# Designing a nanobody against an archaeal HxlR-type domain

The target is the HTH hxlR-type domain-containing protein from Euryarchaeota archaeon.

Target sequence: MDNLSTEVCDPRYGEVDNILEQLTKSKALHILMILDRSNRPVRFSELKDILDAPSTTVSRRLKELEDCDLIQREKDDEGRLTLYGPTEDTESLSPIMELLFDWVSVRFERNGE

Starting nanobody, numbered sequentially along the chain: QVQLVESGGGLVQAGGSLRLSCAASGSTSDIVARGWYRQAPGKQRELVAVISRNGITKYADSVEGRSTISSDNAKNTVYLQLSSLKPEDTAVYYCNAKTIDILRGFESERYWGQGTQVTVSS

Backbone model:
Amino acid sequence: MDNLSTEVCDPRYGEVDNILEQLTKSKALHILMILDRSNRPVRFSELKDILDAPSTTVSRRLKELEDCDLIQREKDDEGRLTLYGPTEDTESLSPIMELLFDWVSVRFERNGE
Amino acid sequence: QVQLVESGGGLVQAGGSLRLSCAASGSTSDIVARGWYRQAPGKQRELVAVISRNGITKYADSVEGRSTISSDNAKNTVYLQLSSLKPEDTAVYYCNAKTIDILRGFESERYWGQGTQVTVSS
Repeated sequence: MDNLSTEVCDPRYGEVDNILEQLTKSKALHILMILDRSNRPVRFSELKDILDAPSTTVSRRLKELEDCDLIQREKDDEGRLTLYGPTEDTESLSPIMELLFDWVSVRFERNGE
Repeated sequence: QVQLVESGGGLVQAGGSLRLSCAASGSTSDIVARGWYRQAPGKQRELVAVISRNGITKYADSVEGRSTISSDNAKNTVYLQLSSLKPEDTAVYYCNAKTIDILRGFESERYWGQGTQVTVSS
């Protein structure tokens, strides 16, 4: 274990509480959804542009999500740029994220629209 | 871009049944919901039924108990089964698809078909 805090993903904390705390942080689910839907690993600048969020927020979320093994880093073909992609855990979360979108998409259907 | 083509409309006797179909083509992977609206002469367009990608449904009160929406995701097609048809169901029925583009800042768009006429005679 590093000197850096990994309290959110510490197995000694309640498993449900840990993941809920991580996923409800600003932009955390947005990042996971973007990475899950991309056909390729994504650069930091692309994530920032899609999210329209401060660099510090995106950077902190990415570090936290990586510490929880929900995302992973890799390099482009030339080894110069850091790219981000989902892990198998995030891929297994995909049906749940789709259900959230499904619920939202039906919720706003109404007459006169 | 999504294109929608309705079929199955026509003339039917009161008390009868009808099945509408709507095939989607193009970039269908972003579709999160598909559905049907209708518009009778002189009235506002109203929801009939909607179904999400994973089967969550919503029905208008006016067709409660008389309609079933279903989808065949492999064929990119949504169906509306109407039964116990009444003259009040006479309208142009429009297929609708809603997309959310996660990679473009979670932008949503709606696509509409050209409409298919359903006429219920007494």

Every structure, contact and outcome described here is computed by a model; none has been measured in an experiment.

## The CDR2 loop, with a first look at CDR3

### Trial 1

Q: The starting design serves as the first reference. Does its N54R variant lose affinity for the target?

A: No, it is predicted to gain affinity, and N54R joins the reference. Position 54 is in the binder's CDR2, where N54 touches the target's L99 and D102 and hydrogen-bonds to D102 through both its backbone and its side chain. R54 keeps the touches and the backbone bond but gives up the side-chain bond. Elsewhere, the binder's V50 reaches V106 and its R53 gains a backbone hydrogen bond to D102. A positive side chain beside acidic D102 may help, though that is only an inference.

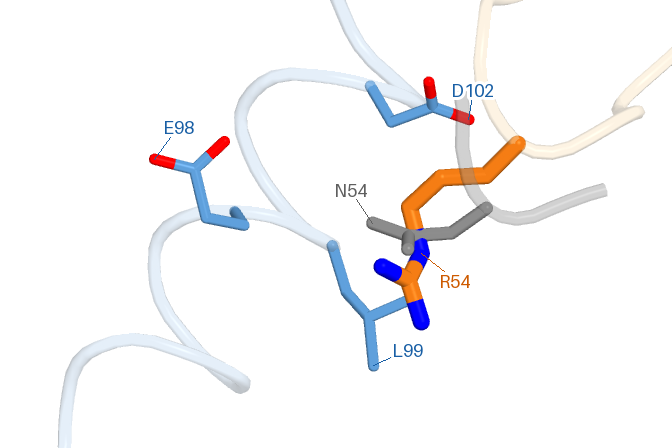
N54R in close-up, with the old side chain in gray, the new one in orange and the target's E98, L99 and D102 in blue. Dashes in these pictures mark polar contacts in a single prediction; only those that persist from model to model count as bonds in the text.

### Trial 2

Q: Could I56M and I102Y, made together, weaken the interaction with the target?

A: Yes, the model expects them to weaken it severely, so the reference stays as it was. In CDR2, the binder's I56 lies against the target's W103 and V106. In CDR3, its I102 nestles among M33, I34 and F101. With both substitutions in place, the model offers no reliable position for either new side chain. Tyrosine is larger and more polar than isoleucine, which may suit the oily surroundings of position 102 poorly, but this pair cannot show which substitution does the harm.

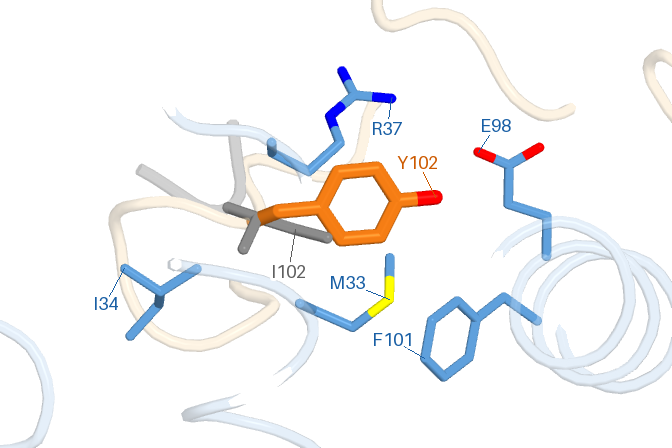
I102Y in CDR3, shown with the target's M33, I34 and F101.

### Trial 3

Q: Is binding to the target preserved in the K58E variant?

A: Yes, it is predicted to be essentially preserved, with no gain that would change the reference. K58, late in CDR2, uses its side chain to hydrogen-bond to the backbone of the target's R107 and E109. E58 loses those bonds and rests against V106 instead, while the binder's R54 lets go of L99. Even reversing the charge costs little here, which suggests that the lysine's hydrogen bonds contribute only modestly.

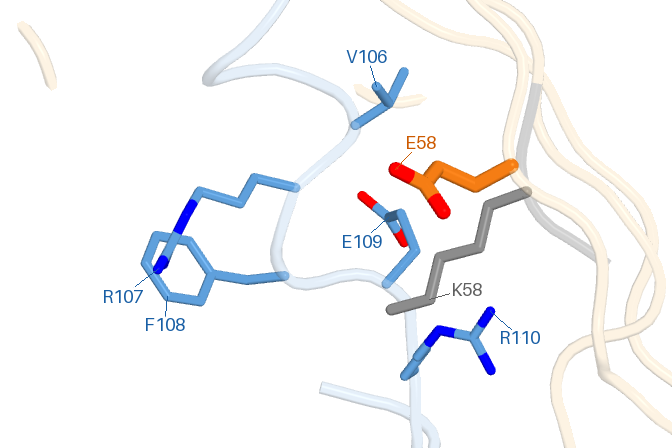
K58E in CDR2, near the target's V106, R107 and E109.

### Trial 4

Q: True or false: compared with the reference, V50T changes binding to the target very little.

A: False; binding is predicted to deteriorate badly, and V50 remains. This CDR2 valine sits against the target's V106 and E109. The model cannot place T50 with any confidence, so there are no new contacts to compare. Threonine is close to valine in size but carries a polar hydroxyl group, so the likely problem is polarity in a spot that favors an oily side chain.

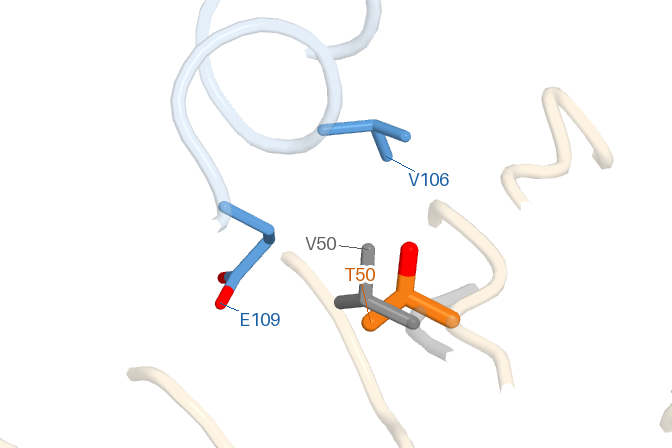
V50T in CDR2, facing the target's V106 and E109.

### Trial 5

Q: Were the binder to carry G55L and I56M, how would it fare against the target relative to the reference?

A: Likely worse than the reference, which therefore keeps G55 and I56. The binder's G55 only grazes the target's D102, and L55 finds no lasting contact at all. M56 still meets W103 and adds L99 and D102, but it leaves V106. Further away, the backbone hydrogen bonds from V32 to S105 and from R53 to D102 disappear, as does the one from K58's side chain to the backbone of R107. Those losses fit the weaker prediction, but they cannot be assigned to one substitution.

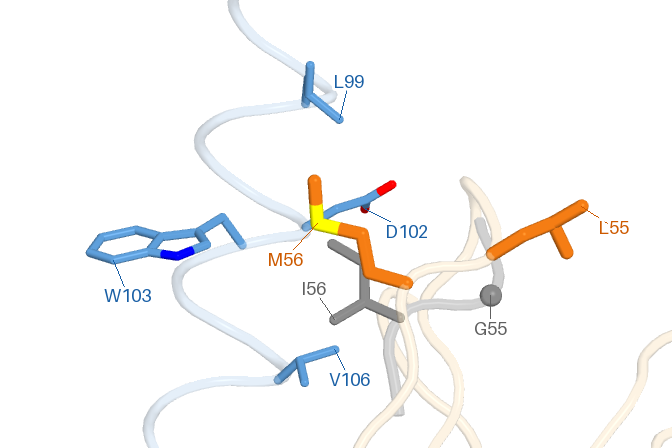
G55L and I56M in CDR2, with the target's L99, D102, W103 and V106.

## CDR1 and its neighbors

### Trial 6

Q: Does the A33V variant lose affinity for the target?

A: No, the model predicts a gain in affinity, and A33V joins N54R in the reference. Position 33 is in CDR1. A33 touches only the target's S105, while V33 touches S105, V106 and E109. Around it, the binder's Y37 gains E113 and I56 gains L99, though V32 loses its contacts with S105 and V50 loses V106. The simplest inference is size: valine offers more oily surface than alanine, and V106 is there to meet it.

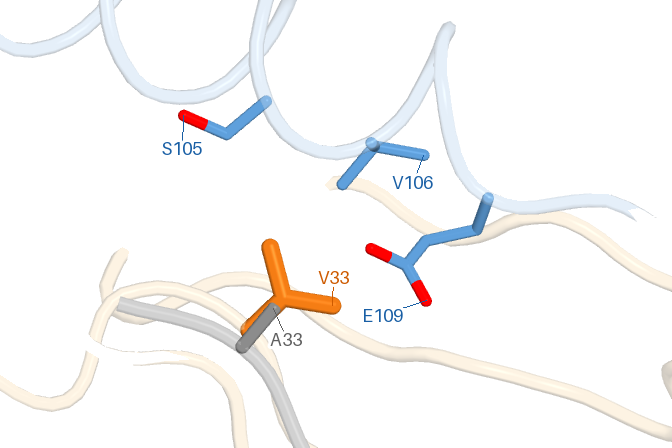
A33V in CDR1, beside the target's S105, V106 and E109.

### Trial 7

Q: Could the pair R34M and R54N weaken the interaction with the target?

A: Unlikely; binding should stay similar, and neither substitution is kept. The binder's residue 34, in CDR1, has no steady contact with the target as arginine or as methionine. At position 54, asparagine gives up E98 but keeps L99, D102 and the backbone hydrogen bond to D102, and it adds a side-chain hydrogen bond to D102. That looks like a fair trade, which may be why the prediction barely moves.

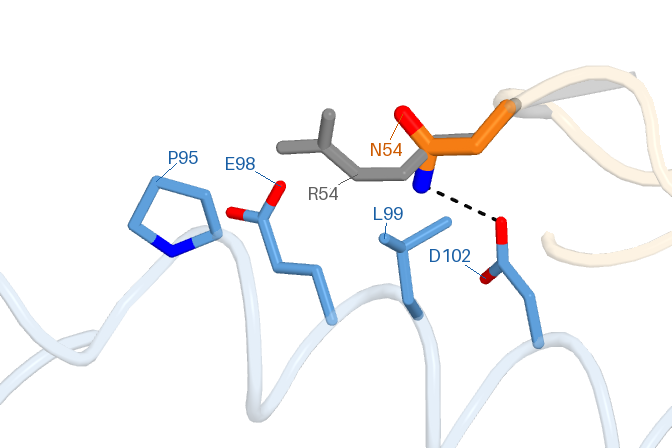
R54N in CDR2, with the target's E98, L99 and D102.

### Trial 8

Q: Is binding to the target preserved in the I102V variant?

A: Yes, essentially preserved according to the model, so the reference keeps I102 for now. This CDR3 side chain touches the target's M33, I34, R37 and F101, and V102 touches the same four. Nearby, the binder's F106 picks up F101 while its L47 loses E109. Valine is slightly smaller than isoleucine but just as oily, a plausible reason the exchange is so quiet.

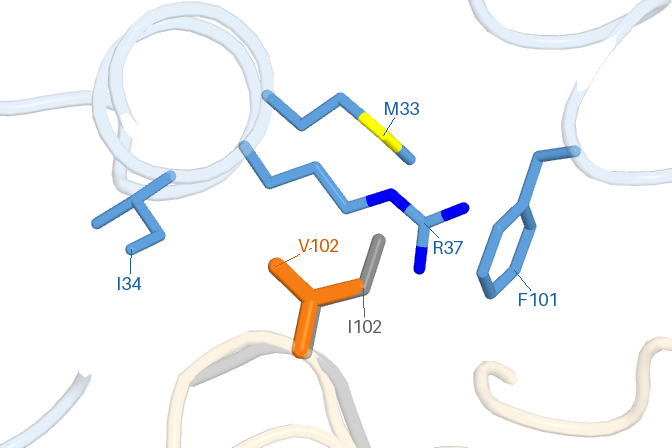
I102V in CDR3, among the target's M33, I34, R37 and F101.

### Trial 9

Q: True or false: compared with the reference, R53P changes binding to the target very little.

A: True, as far as the model can tell, and R53 stays in the reference. In this design, the binder's CDR2 residue 53 makes only glancing contact with the target's D102, and proline does the same. The one other change is that the binder's V32 now meets S105. With so little contact at stake, a small effect is unsurprising.

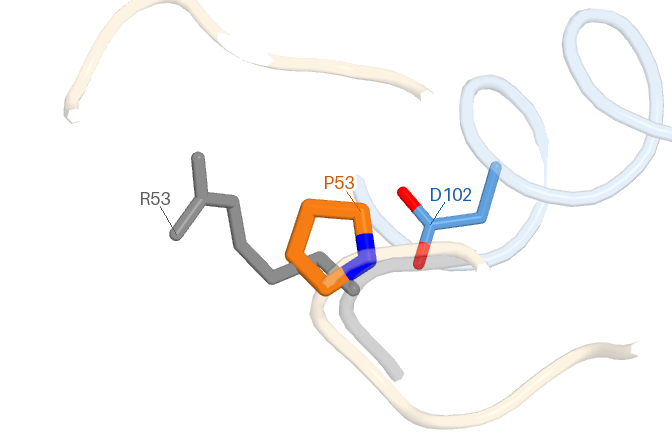
R53P in CDR2, near the target's D102.

## Where CDR1, CDR2 and CDR3 meet the target

### Trial 10

Q: Were the binder to carry V33F and F106K, how would it fare against the target relative to the reference?

A: Likely worse than the reference, which keeps V33 and F106. In CDR1, F33 holds the same three target residues as V33: S105, V106 and E109. In CDR3, F106 leans on H30 and I34, whereas K106 has no lasting contact. The framework contacts also shift, and R45 loses its backbone pairing with G112. Swapping an aromatic ring for a charged chain beside I34 is a plausible cause, but the two substitutions were not separated.

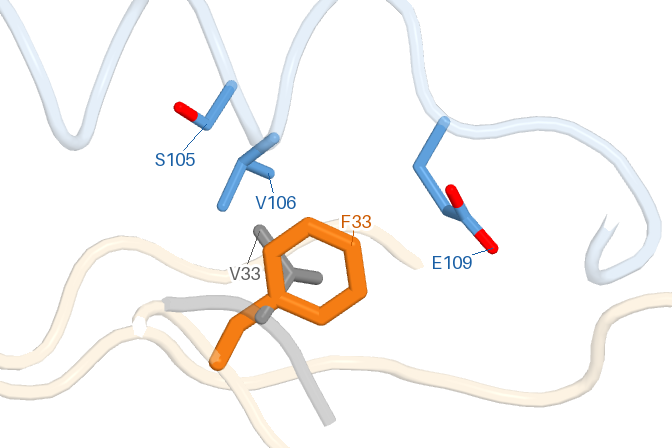
V33F in CDR1, against the target's S105, V106 and E109.

### Trial 11

Q: Does the R54N variant lose affinity for the target?

A: No, affinity is predicted to be preserved, and R54 stays in the reference. R54 touches E98, L99 and D102 and hydrogen-bonds to D102 through its backbone. N54 keeps only L99 among those touches and bonds to D102 through its side chain instead. Elsewhere, two salt bridges to the target appear, from the binder's D30 to R37 and from its R53 to D102, while S52 loses its hydrogen bond to D102. These gains may offset the losses, so arginine's advantage over asparagine seems to depend on the rest of the design.

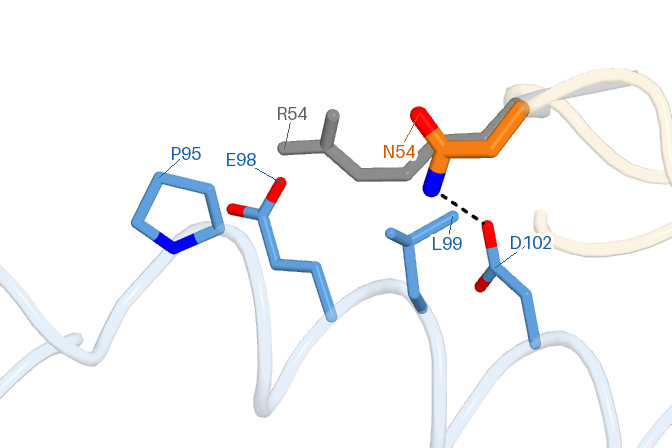
R54N on its own, with the target's E98, L99 and D102.

### Trial 12

Q: Could V32A and I102V, made together, weaken the interaction with the target?

A: Unlikely; the model expects them to strengthen it, and both join N54R and A33V in the reference. In CDR1, A32 still meets the target's F101, as V32 did. In CDR3, V102 again keeps M33, I34, R37 and F101. The binder's L47 gains R110 and its F106 gains M33, but its R54 now lies close to R37, which carries the same charge. The contacts do not clearly explain the improvement. Since I102V alone made little difference in Trial 8, V32A probably matters, either by itself or in combination.

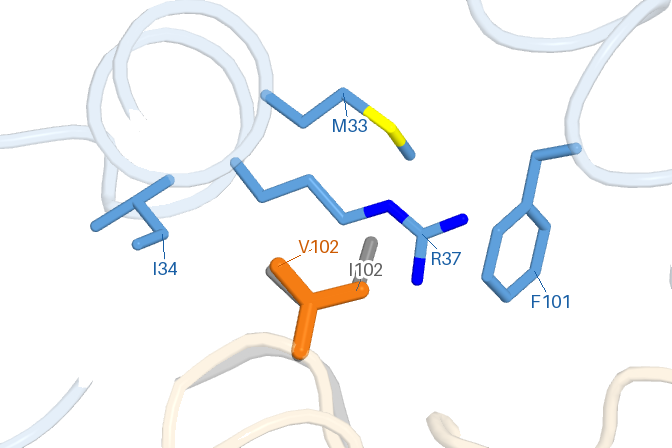
I102V in CDR3, with the target's M33, I34, R37 and F101.

### Trial 13

Q: Is binding to the target preserved in the variant with S52Y and F106M?

A: No, it is predicted to be greatly reduced, so S52 and F106 remain. The binder's S52, in CDR2, touches the target's D102 and hydrogen-bonds to it. F106, in CDR3, covers H30, M33 and F101. The model finds no trustworthy position for either replacement. Tyrosine is far bulkier than serine, and crowding near D102 is one possible reason, but the share owed to F106M is unknown.

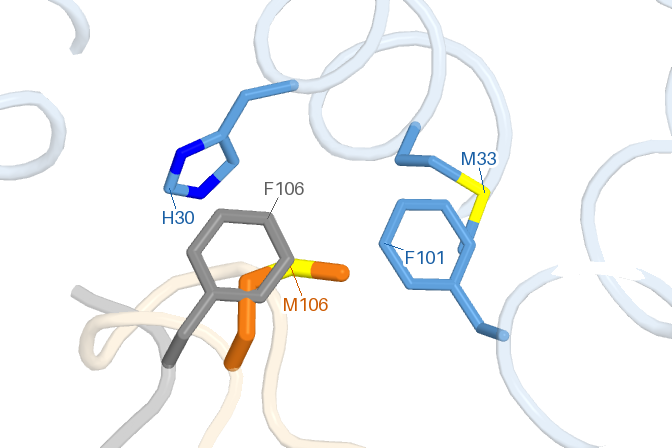
F106M in CDR3, near the target's H30, M33 and F101.

## Along CDR2 and back to CDR3

### Trial 14

Q: True or false: compared with the reference, T57M changes binding to the target very little.

A: True, by the model's estimate, and T57 stays. Position 57 is in CDR2, but its side chain makes no more than fleeting contact with the target's V106. Methionine is longer and oilier than threonine, yet it gets no closer. A residue at the margin of the interface has little to win or lose.

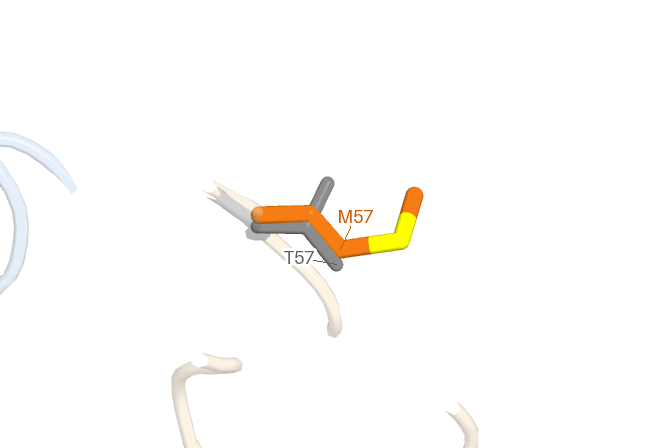
T57M in CDR2, where no target residue is close enough to be drawn.

### Trial 15

Q: Were the binder to carry R54V, how would it fare against the target relative to the reference?

A: Likely worse than the reference, so R54 is retained. In this design, R54 forms salt bridges with the target's E98 and D102 and also touches L99. V54 keeps L99, D102 and the backbone hydrogen bond to D102, but it loses E98 and both salt bridges. It also removes the like-charge crowding with R37, which evidently does not compensate. The inference is polarity: arginine and asparagine can both engage D102 through a polar side chain, and valine cannot.

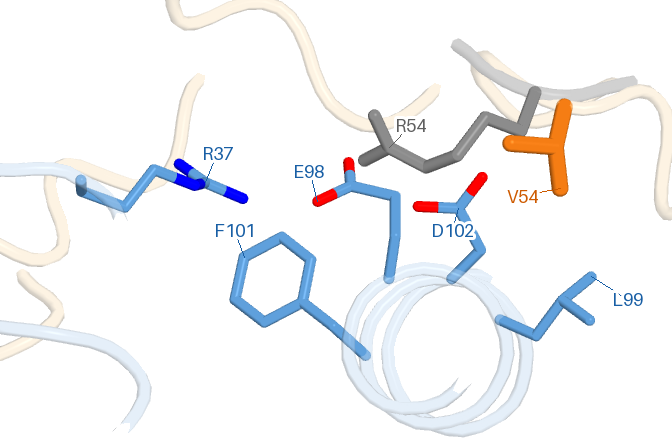
R54V in CDR2, with the target's R37, E98, L99 and D102.

### Trial 16

Q: Does the variant with V33K and G105W lose affinity for the target?

A: Yes, a large loss of affinity is predicted, and the reference is unchanged. The binder's V33, in CDR1, touches S105, V106 and E109, while its G105, in CDR3, only skims the target's I50. Neither new side chain can be placed reliably. Lysine might look attractive beside acidic E109, but it gives up valine's oily character next to V106. Tryptophan, for its part, is vastly larger than glycine, so the blame cannot be divided.

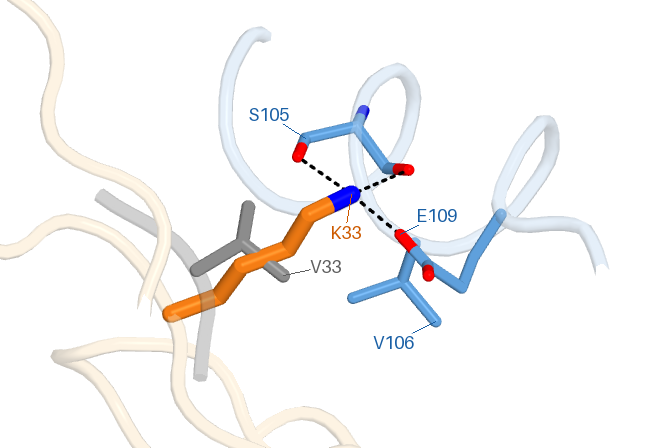
V33K in CDR1, beside the target's S105, V106 and E109.

### Trial 17

Q: Could I100M weaken the interaction with the target?

A: Yes, the model suggests it weakens it, and I100 stays. This CDR3 residue rests on the target's F101, and M100 does the same. Elsewhere, the binder's L47 loses R110, and its R54 is no longer crowded by R37. These small shifts do not really explain the result. Isoleucine is simply the better of the two side chains tried here.

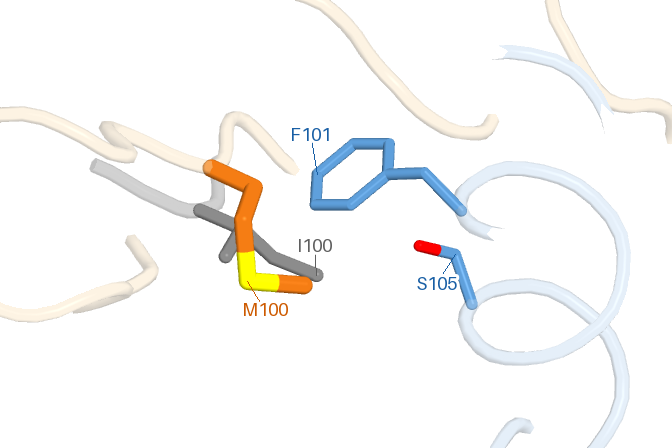
I100M in CDR3, near the target's F101 and S105.

### Trial 18

Q: Is binding to the target preserved in the K58R variant?

A: Yes, essentially preserved in the prediction, and K58 is kept. The lysine touches V106, and its side chain hydrogen-bonds to the backbone of E109. Arginine's side chain bonds to the backbone of V106, R107 and E109 and also touches R107. The binder's V50 gains V106, but its I56 loses V106 and its L47 loses R110. The extra bonds bring no clear benefit, in line with the small effect of K58E.

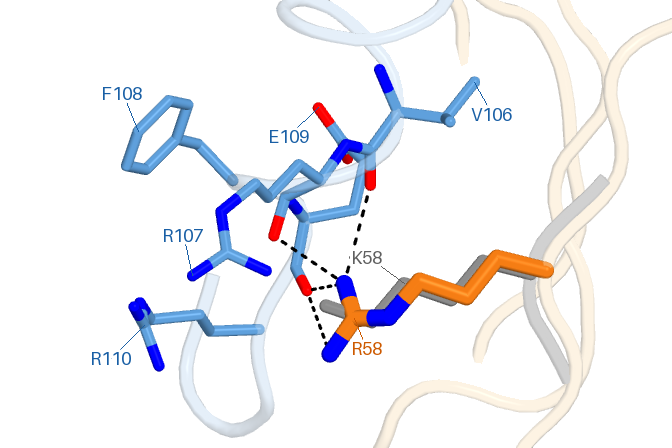
K58R in CDR2, with the target's V106, R107 and E109.

## The final design and what this target wants

The best design is the reference set in Trial 12, which carries V32A, A33V, N54R and I102V. It is predicted to be far better than the starting nanobody, with moderate confidence in the modelled interface.

Final sequence: QVQLVESGGGLVQAGGSLRLSCAASGSTSDIAVRGWYRQAPGKQRELVAVISRRGITKYADSVEGRSTISSDNAKNTVYLQLSSLKPEDTAVYYCNAKTIDVLRGFESERYWGQGTQVTVSS

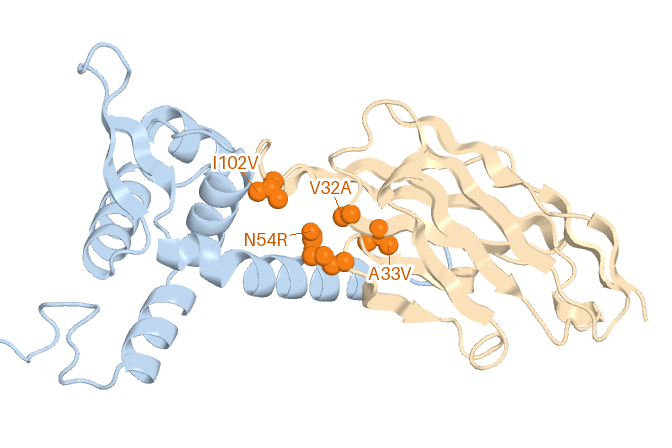
The whole final complex, with the target in pale blue, the binder in pale orange and the four substituted side chains as orange spheres.

The predictions favor a binder that sets oily side chains against the target's helices and polar ones near its acidic residues.

In CDR1, position 33 favors valine over alanine, with contact to V106. Lysine and phenylalanine appear only in losing pairs, so neither is fully judged. Alanine at position 32 is part of the best design, though it was never tested alone.

In CDR2, keep valine at position 50; even threonine is predicted to be very costly. Position 54 wants a polar side chain near D102: arginine or asparagine serves, while valine does worse. Serine at position 52 and isoleucine at position 56 are sensible to keep, since their replacements appear only in weaker pairs. Positions 53, 57 and 58 tolerate the changes tried, so they offer room for other design needs.

In CDR3, position 102 accepts isoleucine or valine against M33, I34 and F101, and tyrosine there is a risk. Isoleucine is preferred at position 100. Phenylalanine at position 106 is worth keeping, because both pairs that removed it are predicted to bind less well.

Above all, avoid placing polar or charged groups where the binder's oily side chains meet the target, and be wary of bulky replacements for small residues. More contacts on paper do not guarantee a better prediction.